A tryptophan on a beta strand is the most distinctive residue at this site on the target, a DUF5678 domain-containing protein from Pandoraea. The binder is a nanobody. All the structures and binding changes here are computed by a model, and none is measured.

Target (possibly one domain of the protein): MSDSNRTSGKDEGSGGQGDDRLDLPKSLTREGHVVWFHEYKKYLGYAWDESAGEIRRAHVSDPEHAIYFETFAEAMVATDRLMGPHVIIRAAKRGDKPRLLR

Starting nanobody: QVQLVESGGGLVQAGGSLRLSCAASGRTSSIKLFGWFRQAPGKEREIVGAISSTGRSTYYADSVRGRVTISRDYAQNTVYLQMNSLKPEDTAVYYCAAIGGGGRRSIMSTSSYDYWGQGTQVTVSS

Co-folded model of the target and the binder:
């Protein structure tokens, strides 16, 4: 009974299941860690917003436009919950299927 | 319509500093944002940072955060990249780029930039 339900912290066996429910992208375009907004199927990026006259954090659709962080910790602090539900995913090299890291 | 010319590259010891310049000419009033990119041997071109044409908004890549500063000289239509605490991994050709067209554009993508300089080589010796 308890084996069918999992919570954060000790979720070693949920990689494949978690991946499926989060609609992870098939590949990334660089080695590194990215923020994946699974409900929007978008990444954390930065965009020039001409109407605001600012460079702003943005949801971006193209993995070429995503911010690639060197470490998990850097990716974890790059956004907050106000931009939407998200996870950190990593690819070991260009074209790899990304892996969920939380 | 817009020409960008980088200068200031060269050989520098690890731990040293270097200031790159990007002189803009032509229809410079159309420029919305300047970006600095770099390309190390065997790697793809990547953003280092960006600054809006007004200077009020900036971005720095995590790999250089705390070590670089982008600034503008409005009178001379010049953008600077001040790099400190240089490391051998900072060795690359550095490019100045600009967004001149309208609309929302990812600053991370080279395809967002309408104008590019020829690049200037920075080599950091260990």

Numbering is sequential along each chain, with no antibody scheme. That tryptophan is the target's Trp48, with Tyr46 and Ile55 nearby on strands, Glu50 in a loop and His65 in a helix. Each design is made from the best one so far, the parent, and compared with it.

The first design changes leucine 33 to tyrosine in the binder's CDR1, where the leucine rests against the target's Trp48 and Ile55. Swapped into the parent, tyrosine is predicted to impair binding severely. The model finds no reliable placement for the binder, so there are no new contacts to inspect. A long, rigid ring may not fit the space leucine fills.

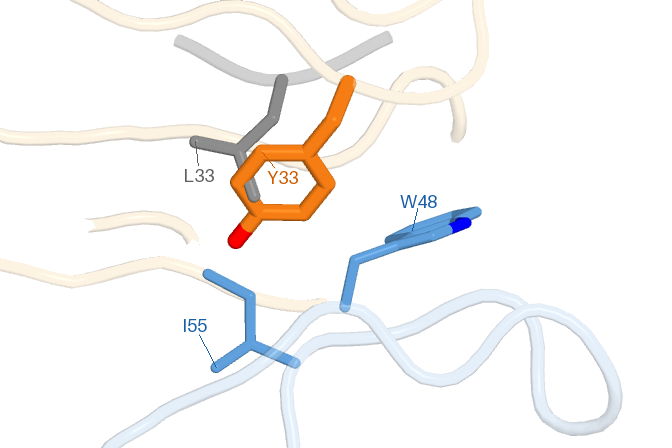
Leucine 33 to tyrosine beside Trp48 and Ile55, with the old side chain in gray, the new one in orange and target residues in blue. In every panel, a dashed line is a polar contact in that particular model; only those that persist from model to model count as bonds in the text.

Next is tyrosine 59 to threonine in CDR2, where the ring lies against the target's Tyr46 and Ile55. As a result of this edit, predicted affinity decreases. Thr59 still reaches Ile55 but loses Tyr46. The binder's Met108 picks up contact with Tyr46, apparently too little to replace the ring.

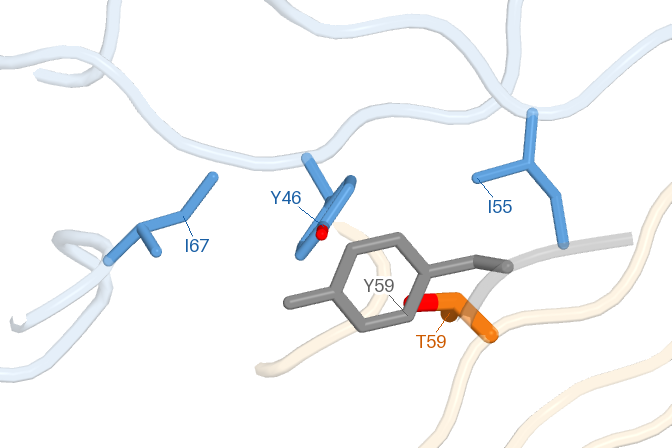
Tyrosine 59 to threonine, with the target's Tyr46, Ile55 and Ile67.

Another design combines lysine 32 to tyrosine in CDR1 with serine 57 to proline in CDR2. The lysine touches the target's Trp48 and forms a salt bridge with Glu50, while the serine touches Glu54 and Ile55 and hydrogen bonds to the Ile55 backbone. The pair badly compromises modelled affinity, leaving no dependable pose. Tyrosine has no positive charge and proline cannot donate a hydrogen bond, so either could be responsible.

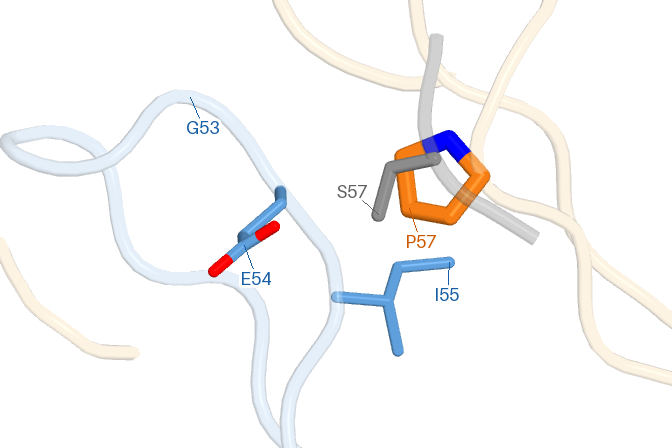
Serine 57 to proline, with the target's Gly53, Glu54 and Ile55.

In CDR3, serine 109 to threonine alters a residue that only grazes the target's His65. With threonine installed, the binder is expected to prove about equivalent. Thr109 sits more firmly against His65, but that extra contact seems to be worth little.

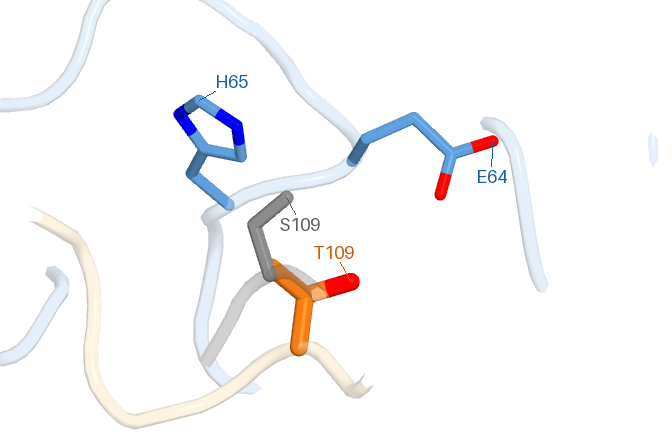
Serine 109 to threonine, near the target's Glu64 and His65.

Serine 109 to glutamate puts a negative charge at the same light contact with His65. Swapped into the parent, it hardly alters predicted binding. Glu109 also leans on His65 and forms no salt bridge, which suggests a peripheral position with room to spare.

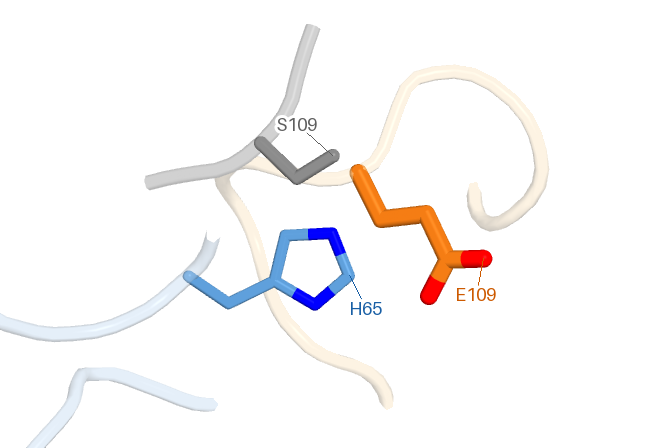
Serine 109 to glutamate, beside the target's His65.

The next design pairs isoleucine 107 to arginine with serine 111 to lysine, both in CDR3. Ile107 makes a backbone hydrogen bond with the target's Tyr46 and nestles among Tyr46, Ala47, Trp48 and Ile55, while Ser111 has no steady contact. As a result of these edits, computed affinity decreases sharply, and the binder cannot be placed with confidence. Forcing a charge into that hydrophobic patch is the likelier cause, though the lysine is not tested separately.

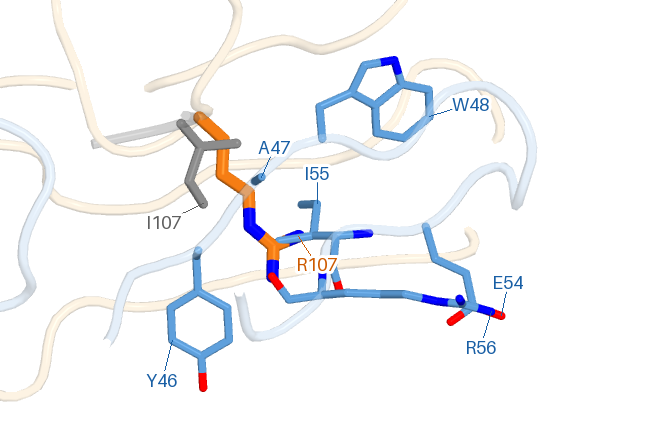
Isoleucine 107 to arginine, laid onto the parent's pose, with target residues including Tyr46, Ala47, Trp48 and Ile55.

Also in CDR3 is arginine 104 to proline. The arginine touches the target's Ala47 and forms a salt bridge with Asp49. This edit boosts predicted affinity, and the design becomes the parent. Pro104 only brushes Trp48 and the salt bridge is gone, but the backbone of the binder's Gly102 gains a hydrogen bond to Glu50. Proline may steady this glycine-rich loop in a useful shape.

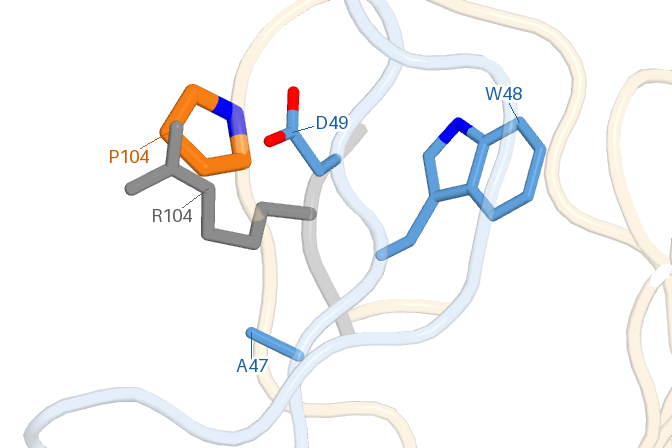
Arginine 104 to proline, with the target's Ala47, Trp48 and Asp49.

Leucine 33 to alanine comes together with serine 57 to arginine. Leu33 covers the target's Trp48 and Ile55, and Ser57 touches Glu54 and hydrogen bonds to the Ile55 backbone. With both installed, the binder is predicted to prove far inferior. No trustworthy pose emerges. Alanine could leave a hydrophobic gap and arginine could crowd the target's strand, but the effects cannot be separated.

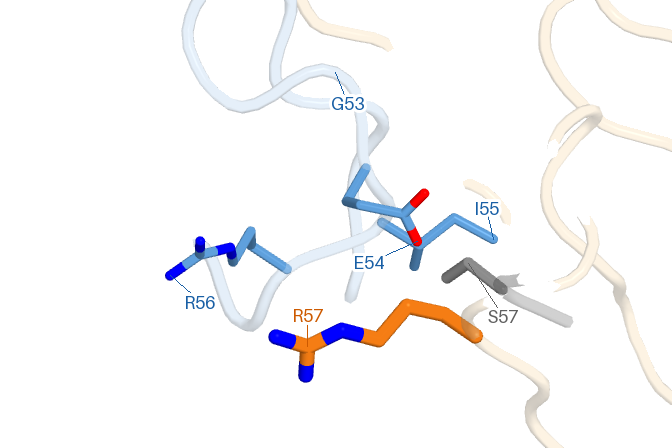
Serine 57 to arginine, with the target's Gly53, Glu54, Ile55 and Arg56.

Back in CDR3, serine 106 to proline is paired with isoleucine 107 to leucine. Ser106 lightly touches the target's Tyr46, Ala47, Val60 and His65, and Ile107 contacts Tyr46, Ala47, Trp48 and Ile55. Swapped into the parent, the pair boosts modelled binding and is carried forward. Pro106 keeps the same light contacts. Leu107 retains the backbone hydrogen bond with Tyr46, but its packing narrows to Tyr46 and Ile55. Elsewhere, the binder's Lys32 settles against Glu50 and Ser109 against His65, while Gly102 loses its hydrogen bond. A stiffer loop or a better-fitting leucine might explain the gain, and neither edit can be credited alone.

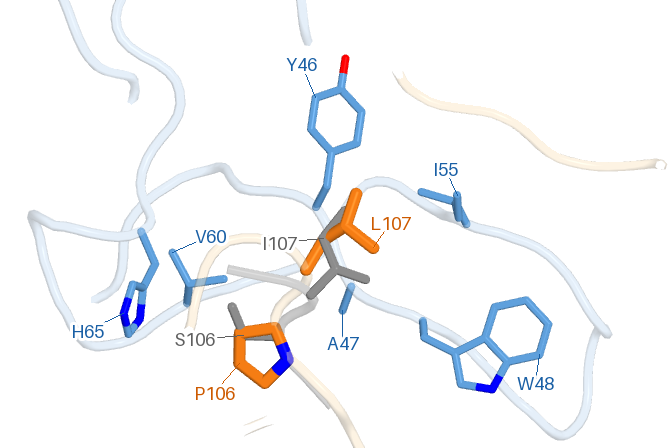
Isoleucine 107 to leucine and serine 106 to proline, with target residues including Tyr46, Trp48, Ile55 and His65.

Serine 109 to arginine changes a residue that now rests on the target's His65. After this edit, predicted affinity holds. Arg109 keeps that contact, and since glutamate is tolerated too, charge appears to matter little here.

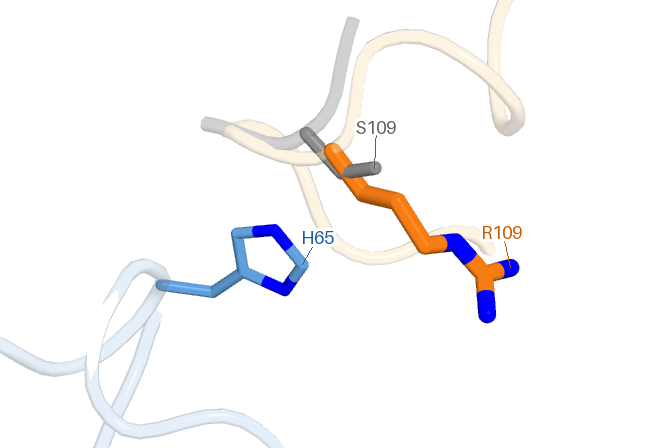
Serine 109 to arginine, beside the target's His65.

Glycine 101 to threonine adds a side chain where CDR3 skims the target's Glu50. The edit spares computed affinity, and the parent stays. Thr101 presses against Glu50 and the binder's Gly102 regains its hydrogen bond, but Lys32 loses its salt bridge to Glu50. These changes may roughly cancel.

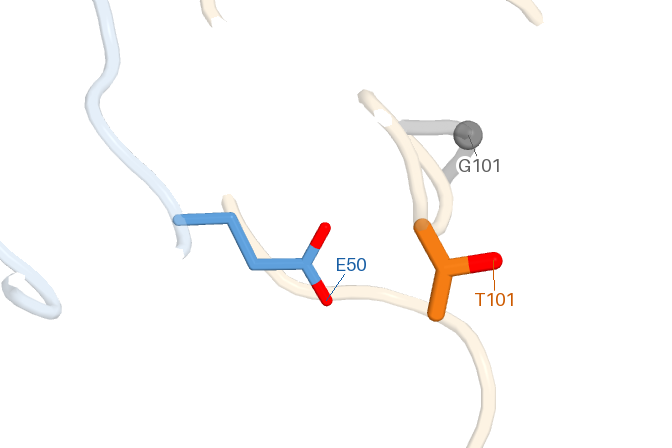
Glycine 101 to threonine, beside the target's Glu50.

Next comes leucine 107 to glutamine, at the residue that lies against the target's Tyr46 and Ile55 and bonds to the Tyr46 backbone. With glutamine installed, the binder is expected to prove much inferior. The model cannot settle on a pose. Glutamine is close to leucine in size, so its polar amide probably suits the hydrophobic patch poorly, in line with the earlier design carrying arginine here.

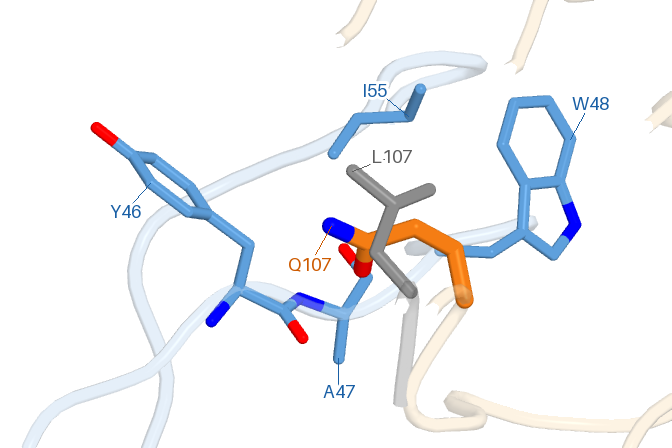
Leucine 107 to glutamine, with the target's Tyr46, Ala47, Trp48 and Ile55.

In CDR2, threonine 58 to serine trims a residue in faint contact with the target's Ile55. Swapped into the parent, serine leaves predicted binding about the same. The faint contact persists, so the lost methyl group probably does little at the interface.

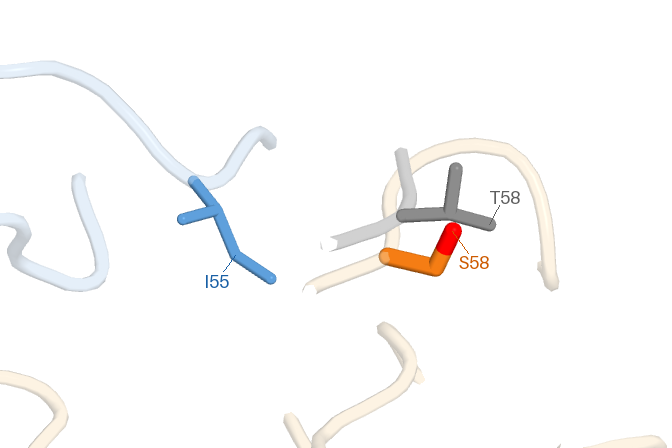
Threonine 58 to serine, near the target's Ile55.

Another design combines lysine 32 to isoleucine with leucine 107 to tryptophan. Lys32 touches the target's Trp48 and makes the salt bridge with Glu50, while Leu107 sits against Tyr46 and Ile55. As a result of these edits, modelled affinity decreases. The binder adopts a different pose, with Ile32 against the target's Ile55, Arg56 and Arg57. Trp107 lies along Trp48, Asp49, Glu50, Gly53 and Glu54, and its backbone bonds to Gly53 instead of Tyr46. Tryptophan may be too bulky for the original spot, though losing the lysine could also contribute.

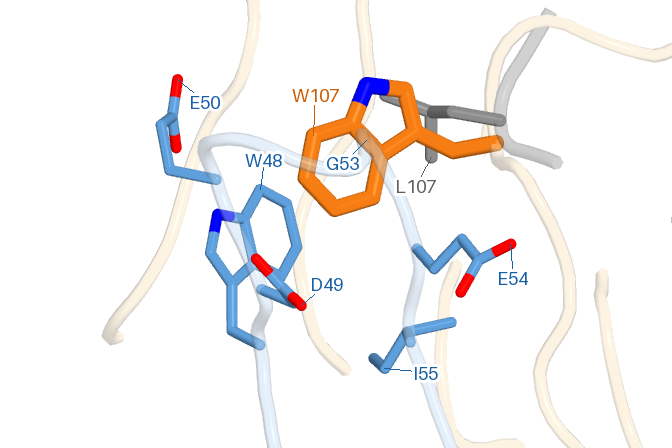
Leucine 107 to tryptophan, with the old binder laid onto the new pose and target residues including Trp48, Glu50, Gly53 and Ile55.

Glycine 101 to asparagine returns to the glancing contact with the target's Glu50. This edit spares predicted affinity. Asn101 remains at the fringe of Glu50, and the binder's Gly102 again forms its hydrogen bond, apparently without net benefit.

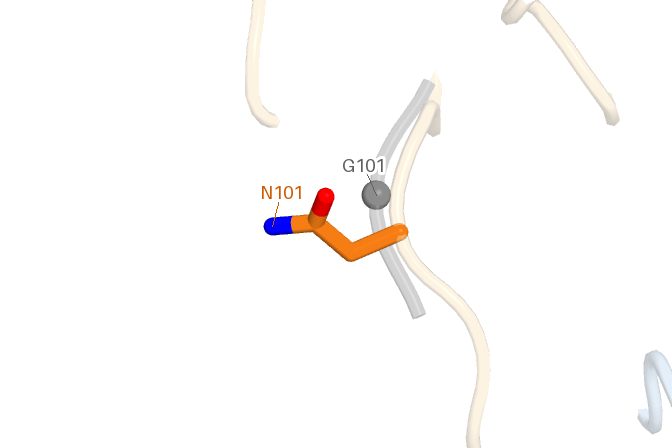
Glycine 101 to asparagine, with no target residue close enough to be drawn.

Glycine 101 to aspartate places an acid at that same marginal contact with Glu50. With aspartate installed, the binder is predicted to prove roughly equivalent. Asp101 scarcely meets Glu50, which may be why the like charges are tolerated. The binder's Gly102 bonds to Glu50 and Leu107 picks up Ala47, with no clear gain.

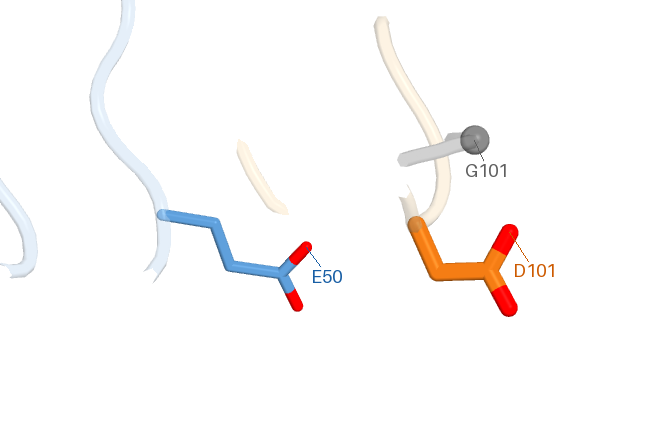
Glycine 101 to aspartate, near the target's Glu50.

Methionine 108 to phenylalanine is paired with serine 109 to glycine in CDR3, where both old residues rest on the target's His65. Swapped into the parent, the pair boosts predicted binding and is kept. Phe108 spans Tyr46, His65 and Ala66, Gly109 only grazes His65, and the binder's Pro106 closes up against it. The aromatic ring plausibly fills the space between strand and helix better, but glycine could help by letting the loop adjust, and neither is tested alone.

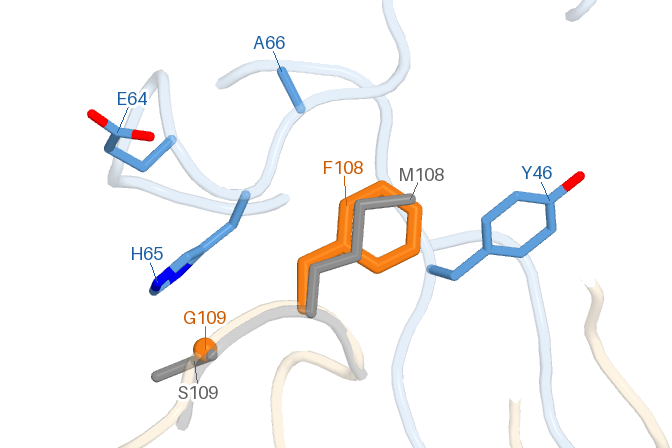
Methionine 108 to phenylalanine and serine 109 to glycine, with the target's Tyr46, Glu64, His65 and Ala66.

That design is the best overall, with a confidently modelled interface and much stronger predicted binding than the start. Its edits all lie in CDR3: Pro104, Pro106, Leu107, Phe108 and Gly109.

Final nanobody: QVQLVESGGGLVQAGGSLRLSCAASGRTSSIKLFGWFRQAPGKEREIVGAISSTGRSTYYADSVRGRVTISRDYAQNTVYLQMNSLKPEDTAVYYCAAIGGGGPRPLFGTSSYDYWGQGTQVTVSS

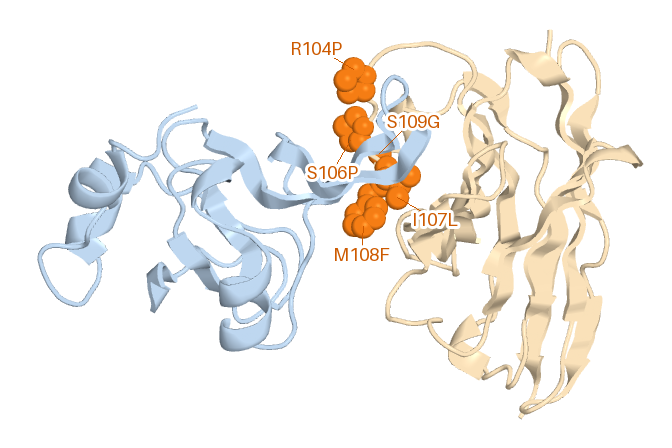
The whole final complex, with the target in pale blue, the binder in pale orange and the side chains that differ from the start as orange spheres.

For this target, the predictions favor hydrophobic cover over Tyr46, Trp48 and Ile55, anchored by backbone hydrogen bonds from the binder's Arg105 to Trp48 and Leu107 to Tyr46. They favor medium aliphatic side chains at binder positions 33 and 107, and an aromatic ring at 59. Proline is favored at 104, even at the cost of a salt bridge. Pro106 with Leu107, and Phe108 with Gly109 near the target's His65, are supported as pairs. Lys32 beside the target's Glu50 and Ser57 at the Ile55 backbone are sensible to keep, although they are only ever changed alongside other residues.

Binder positions 101 and 109 tolerate varied side chains, and 58 accepts serine, with little predicted effect. What the predictions warn against is a polar or charged residue at 107, a large ring at 33 and probably at 107, and trimming the ring at 59.